# Mutating a minibinder against a YdhG-like protein

The target is a YdhG-like domain-containing protein from Methanobacterium.

Target sequence: MKKLPLRVDVQEYLTSYDLPQKKIALKIRKKIFDIDSDLDEEIKWNNLTYRKKRPLFGIVIHKNHINLEFWQGTLLKDPDNLIEGTGKKIRHYKIRHYKIRNEDDINIHLEDFIKQAISLDSKP

Starting binder: SREKKMKDFAKDVEEAIKNADKEEKKSLEEVLKLFKAGDFKKTLEILEEQAKKSEVFRELALQFLDI

Computed backbone of the complex, before any changes:
């Protein structure tokens, strides 16, 4: 069982958020690292952000939901139309997001989107 | 090419201006002005501050950093 890296700055960042958002964010964070423990995590633009060679996605905490925000979102296969957003086609970074309202939204579909996003990093 | 990425960024800022509300438009216009003037330090400062609260500025910041 891989252990989630705990950073003091991430813990302090999350202290400003109330339940249930803090708990849901931690669960999403754990899922991300369970999928790929080599991701670089940074607090950037007041969000938790994740990269390998490229910036990939971020956890964006709102009052009543959390978005996992995919920064190459138009490249994700989404046959069930679970990804939202209207970013322009001509930008390389076209943001789409998967909305998480509760822990039930942390499921196999979210895992698939995370895996797809990470796989884009291996492309030239 | 870097030149293509520079042109694409300017084009994307111009397109964002068309769809922006009054406050976003003012910031986007300043970004475009500074970028065209070659003041990349100030360009990035505005992009990153606005990216804290705006999805469109996060897209533009990511694109700018990739130039």

All structures and binding changes here are computed, not measured, and reflect how a structure prediction model rates each variant's interface.

## Leu65Glu

What does Leu65Glu do in the binder's fourth helix? Predicted affinity stays about level, so the starting design remains the baseline. The leucine only grazes target Lys44 and Trp45, whereas glutamate forms a salt bridge with Lys44. Binder Glu48 loses its own bridge to that lysine, so the exchange may cancel out.

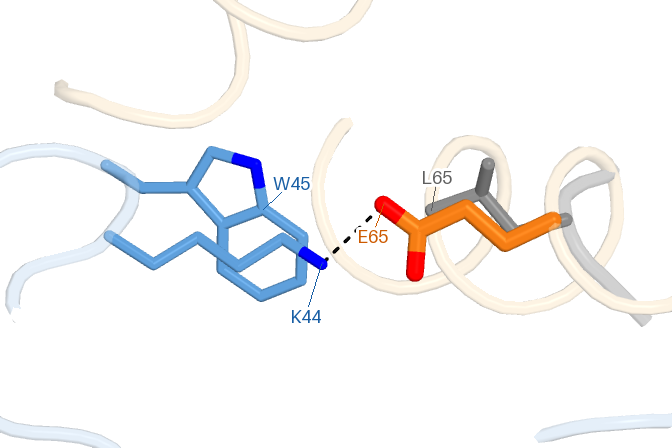
Leu65Glu, with the old side chain in gray, the new one in orange, and target Lys44 and Trp45 in blue. The close-ups each come from a single predicted structure, whose polar contacts are dashed; the text follows the consensus of the predictions, so the two can differ.

## Lys52Leu and Glu55Arg

How does the binder fare with Lys52Leu in helix 3 and Glu55Arg in helix 4? It scores far below the baseline. Leu52 still rests against target Trp45, while Arg55 removes a like-charge pairing with target Glu69 and hydrogen-bonds to target Tyr93. However, the binder shifts and its Glu59 loses a hydrogen bond to the target's Ile95 backbone. Either mutation could be responsible.

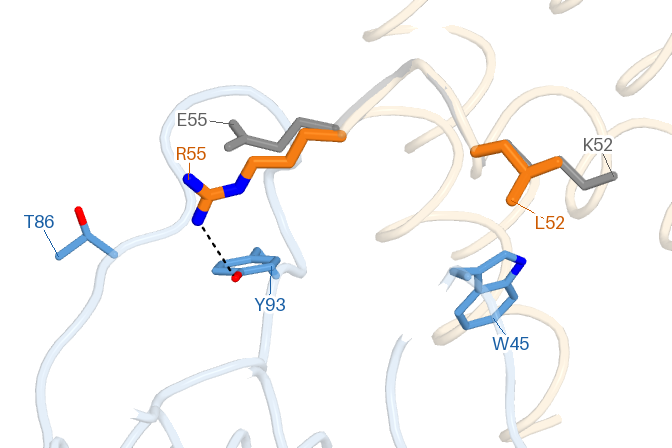
Lys52Leu and Glu55Arg near target Trp45, Thr86 and Tyr93, with the old binder laid onto the new pose.

## Glu59Met and Asp66Leu

What if Glu59Met and Asp66Leu make helix 4 more hydrophobic? The modelled interface deteriorates. In a shifted pose, Met59 meets target Ile90 and Tyr93, and Leu66 reaches target Pro55, Trp71 and Gln72. This packing may not repay the lost hydrogen bond between binder Glu59 and the target's Ile95 backbone.

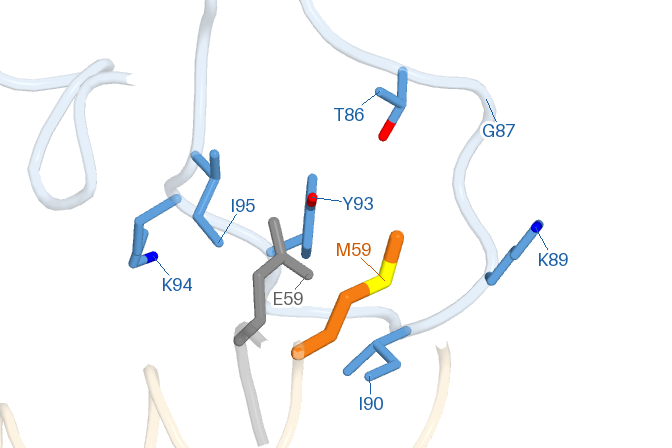
Glu59Met among target residues including Ile90, Tyr93 and Ile95.

## Glu48Phe

Does helix 3 suit the aromatic ring of Glu48Phe? Predicted affinity falls. Phenylalanine lies against target Trp45, as glutamate does, but cannot form the salt bridge with target Lys44. A polar tip seems to matter more here than extra hydrophobic surface.

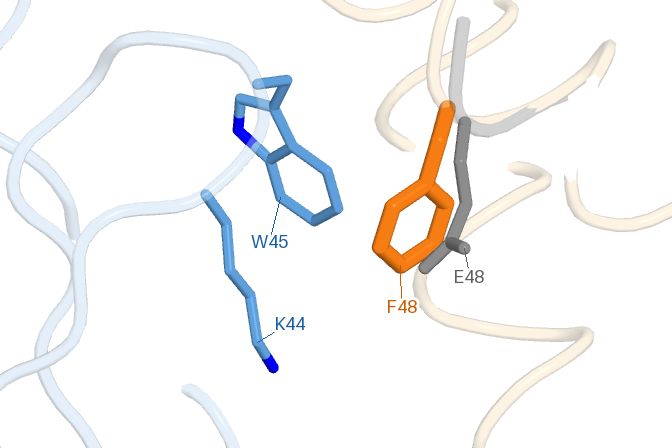
Glu48Phe beside target Lys44 and Trp45.

## Arg58Gln

What happens when Arg58Gln removes a charge from helix 4? The design is a far poorer predicted binder, and the model cannot place it reliably. Arginine both lies along target Trp45 and forms a salt bridge with target Glu69. The shorter, neutral glutamine cannot supply that charge pairing, which probably contributes to the drop.

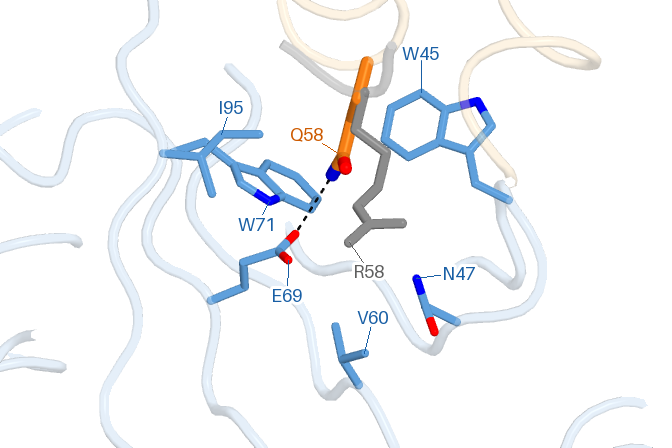
Arg58Gln with nearby target residues, including Trp45, Val60 and Glu69.

## Lys11Met and Ala51His

How do Lys11Met in helix 1 and Ala51His in helix 3 work together? The pair scores far below the baseline, with no dependable binding position. Binder Lys11 has no steady target contact in the baseline, whereas Ala51 sits against target Trp45. Crowding by the larger histidine is plausible, though this design does not isolate it.

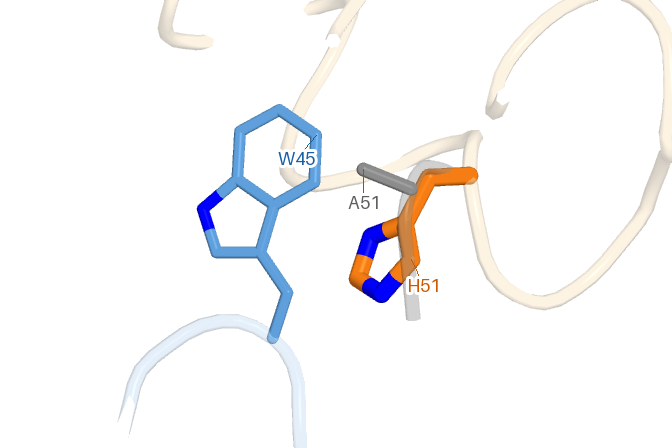
Ala51His next to target Trp45.

## Ala61Lys

What follows from Ala61Lys in helix 4? Predicted affinity falls sharply, and the binder's placement becomes uncertain. The alanine's methyl group touches target Trp45, in a space that may be too tight for a long, charged side chain.

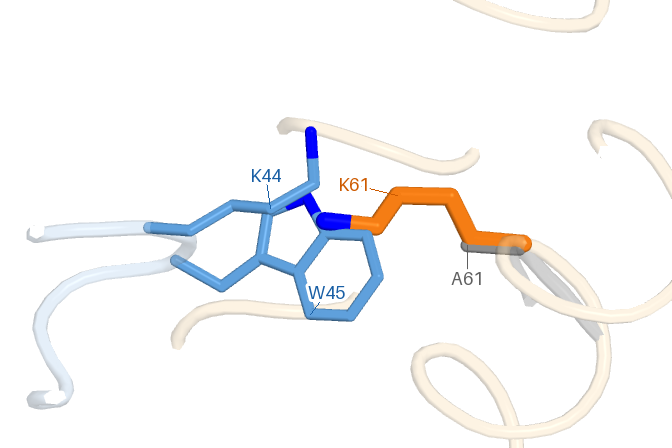
Ala61Lys near target Lys44 and Trp45, with the variant laid onto the earlier pose.

## Glu48Met and Gln63Asp

What is the effect of Glu48Met in helix 3 with Gln63Asp in helix 4? The design is predicted to bind more weakly. Met48 keeps the contact with target Trp45 but gives up the bridge to target Lys44, while Asp63 only skims the target loop around His92. The result echoes Glu48Phe, although Asp63 may share the blame.

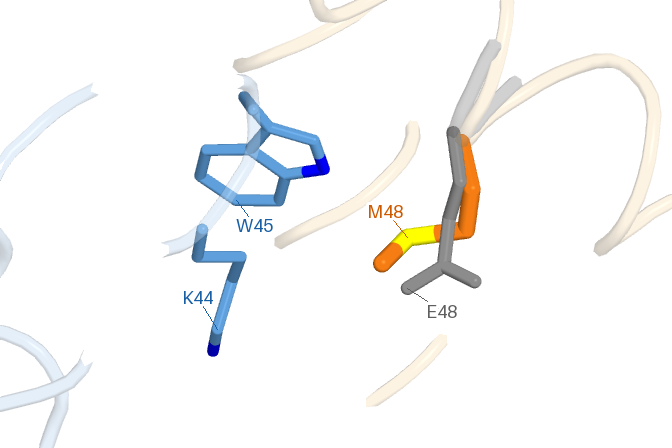
Glu48Met beside target Lys44 and Trp45.

## Glu55Lys and Arg58Gln

What if Glu55Lys and Arg58Gln move the positive charge along helix 4? The modelled interface deteriorates greatly. Target Glu69 now takes a salt bridge from Lys55 and a hydrogen bond from Gln58, but binder Ala61 and Leu62 lose contact with target Trp45 and Tyr93, respectively. A nearby lysine apparently cannot stand in for the arginine.

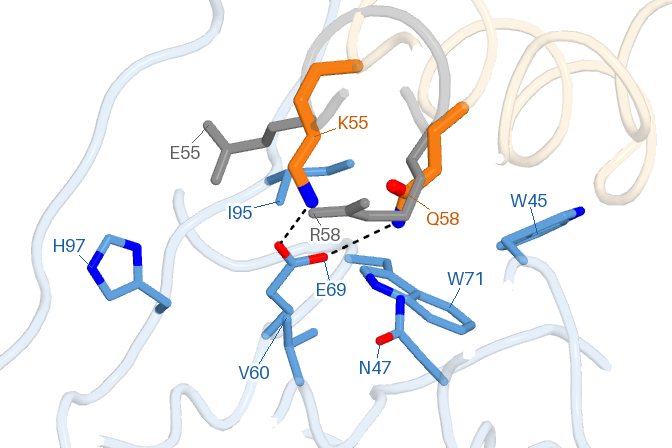
Glu55Lys and Arg58Gln among target residues including Trp45, Glu69 and Ile95.

## Asp12Glu and Ala51Met

How does the binder respond to Asp12Glu in helix 1 and Ala51Met in helix 3? It is predicted to bind far more weakly, and no trustworthy pose emerges. In the baseline, Asp12 touches target Ile90 and Ala51 touches target Trp45. Added bulk at position 51 is again a suspect, but the two effects are not separated here.

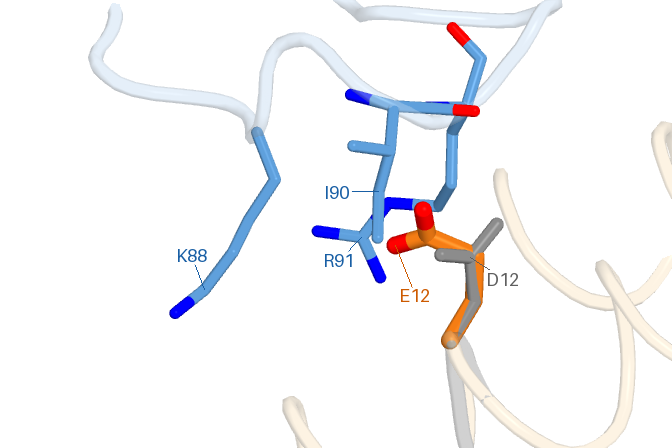
Asp12Glu near target Lys88, Ile90 and Arg91, with the variant laid onto the earlier pose.

## Ala51Phe

What does Ala51Phe do on its own? It scores far below the baseline, and the model is unsure where the binder sits. Aromatic rings can stack on tryptophan, but they need room. Every design that enlarges this helix 3 residue fares similarly, suggesting that target Trp45 needs a small neighbor here.

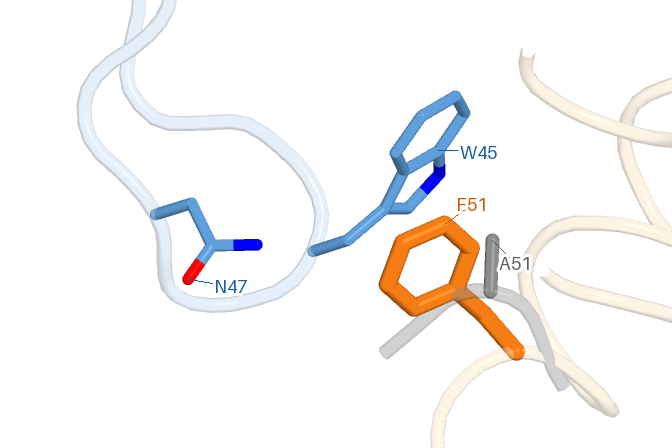
Ala51Phe beside target Trp45 and Asn47.

## Leu60Tyr

Does Leu60Tyr in helix 4 make a difference? Predicted binding is essentially unchanged, and the mutation is not kept. Unlike leucine, tyrosine reaches target Ile90, but binder Asp12 loses its contact with the same residue. The packing appears to be redistributed with little net benefit.

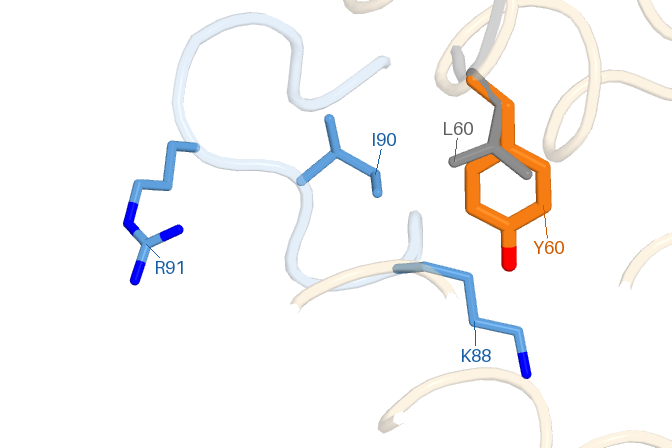
Leu60Tyr near target Lys88, Ile90 and Arg91.

## Asp12Glu and Glu59Asp

What if Asp12Glu lengthens one acidic side chain while Glu59Asp shortens another? Predicted affinity rises, and this design becomes the baseline. From helix 1, Glu12 keeps the contact with target Ile90 and adds hydrogen bonds to the target's Arg91 and His92 backbone and His92 side chain. From helix 4, Asp59 bonds to the backbone of target Lys94 as well as Ile95.

Carboxylates are good partners for a loop's exposed amide groups, which may explain the gain, though neither mutation can take sole credit. The gain comes even though binder Glu48 loses its bridge to target Lys44.

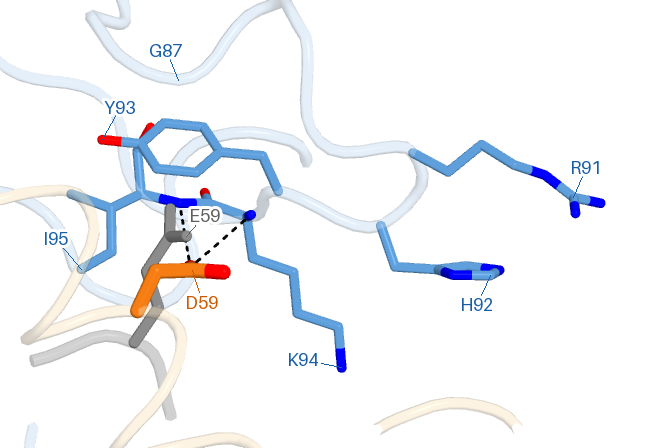
Glu59Asp with target loop residues including Tyr93, Lys94 and Ile95.

## Glu3Arg

What does the charge reversal Glu3Arg do in helix 1? The design scores above the baseline and replaces it. Neither side chain makes steady contact with the target, so the contacts do not explain this result.

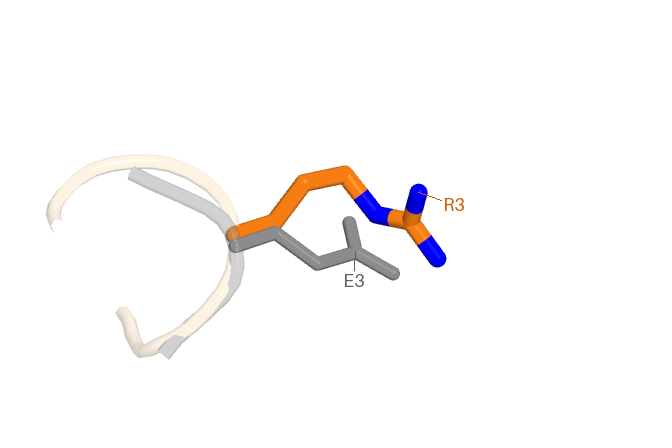
Glu3Arg, with no target residue close enough to be drawn.

## Ala61Leu

How does helix 4 handle Ala61Leu? The result is a much poorer predicted binder. Leucine still touches target Trp45, but binder Glu48 loses that tryptophan, and binder Lys52 parts from target Asn46. Since both lysine and leucine fare badly at position 61, size is the likely problem.

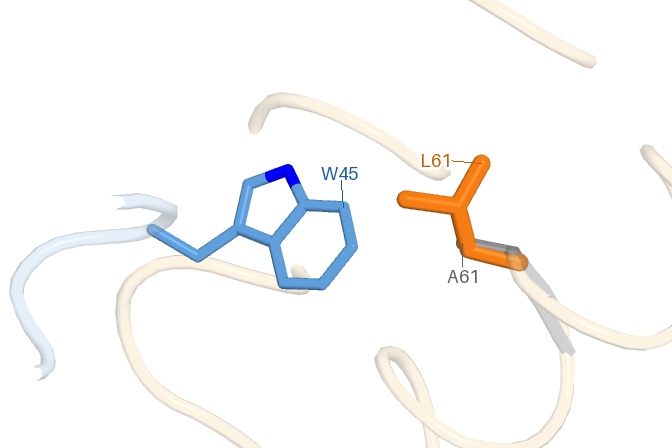
Ala61Leu next to target Trp45.

## Lys52Met

What comes of Lys52Met in helix 3? The design scores about level with the baseline, which stays in place. Methionine lies against target Trp45 and Asn46 just as lysine does, suggesting that these contacts rely on a long, flexible chain more than on charge.

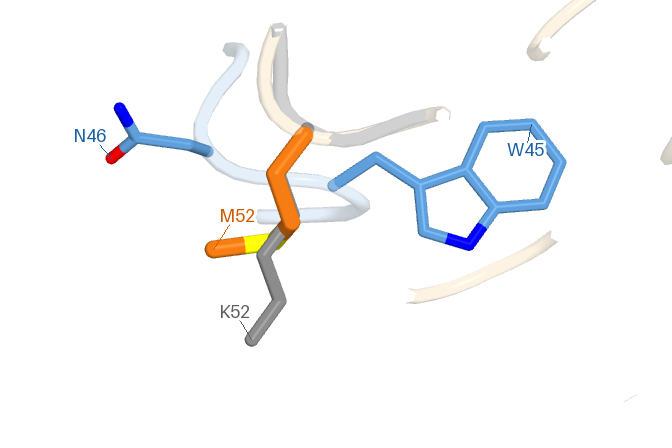
Lys52Met beside target Trp45 and Asn46.

## Glu12Ser

What happens when Glu12Ser puts a small polar residue in helix 1? The modelled interface improves, and the mutation is carried forward. In the baseline, Glu12 hydrogen-bonds to target His92, whereas serine bonds to the backbone of target Arg91. Binder Asp8 takes over the histidine, binder Glu15 forms a salt bridge with the arginine, and binder Val56 meets target Ile90. The smaller side chain may let these residues approach the loop.

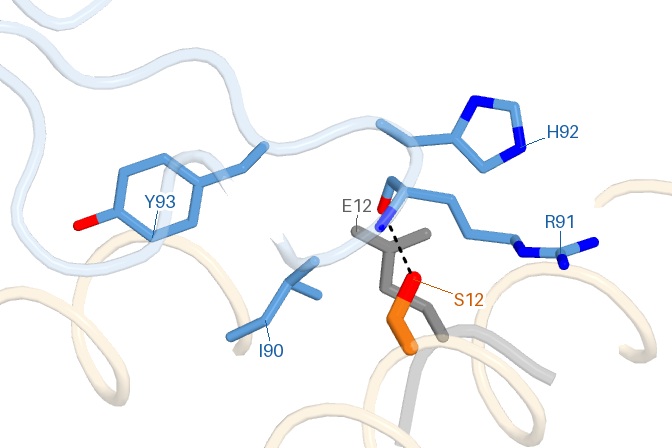
Glu12Ser with target Ile90, Arg91, His92 and Tyr93.

## Leu65Glu on the updated baseline

How does Leu65Glu behave in this new setting? Predicted affinity falls, so leucine stays. Leu65 now rests against target Trp45, which glutamate only brushes, and binder Asp8 and Ser12 lose their hydrogen bonds to the target loop. The same mutation is neutral in the starting design, perhaps because leucine contributes less there and glutamate finds a salt bridge.

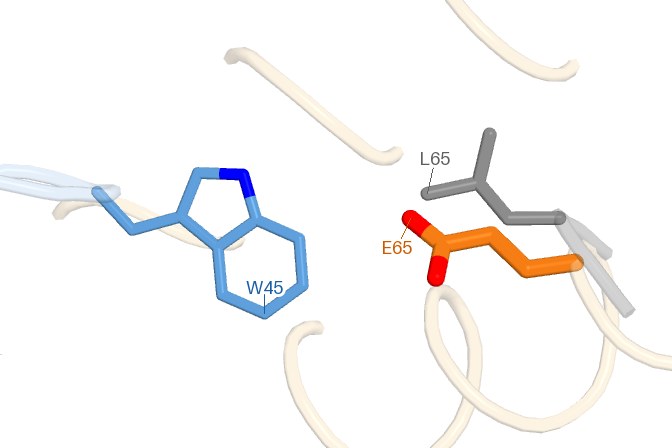
Leu65Glu next to target Trp45.

## The final design and what the target favors

The best design combines Glu3Arg, Asp12Ser and Glu59Asp. It is predicted to bind far more tightly than the starting binder, with a confidently modelled interface.

Final sequence: SRRKKMKDFAKSVEEAIKNADKEEKKSLEEVLKLFKAGDFKKTLEILEEQAKKSEVFRDLALQFLDI

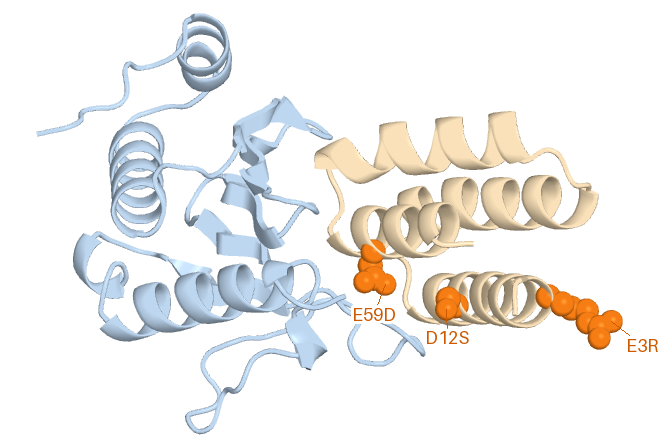
The final complex, with the target in pale blue, the binder in pale orange and side chains that differ from the start as orange spheres.

The predictions favor a close fit around target Trp45. Binder Ala51 and Ala61 appear to leave it room, while the longer Glu48, Lys52, Arg58, Leu62 and Leu65 surround it. Arginine suits position 58 because it can also pair with target Glu69, and position 52 accepts methionine.

Along the target loop from Thr86 to Ile95, the predictions favor polar partners: a small hydroxyl side chain at binder position 12, flanked by Asp8 and Glu15, and a carboxylate at 59 to hold the backbone. Binder Glu55 sits near a like charge, yet it hydrogen-bonds to target Thr86, Tyr93 and His97 in the final model.

They argue against bulk at binder positions 51 and 61, loss of Arg58, hydrophobic replacements for Glu48, and glutamate at 65 once leucine packs there. A positive charge at 55 and methionine at 59 also look unfavorable, though both appear only alongside other mutations.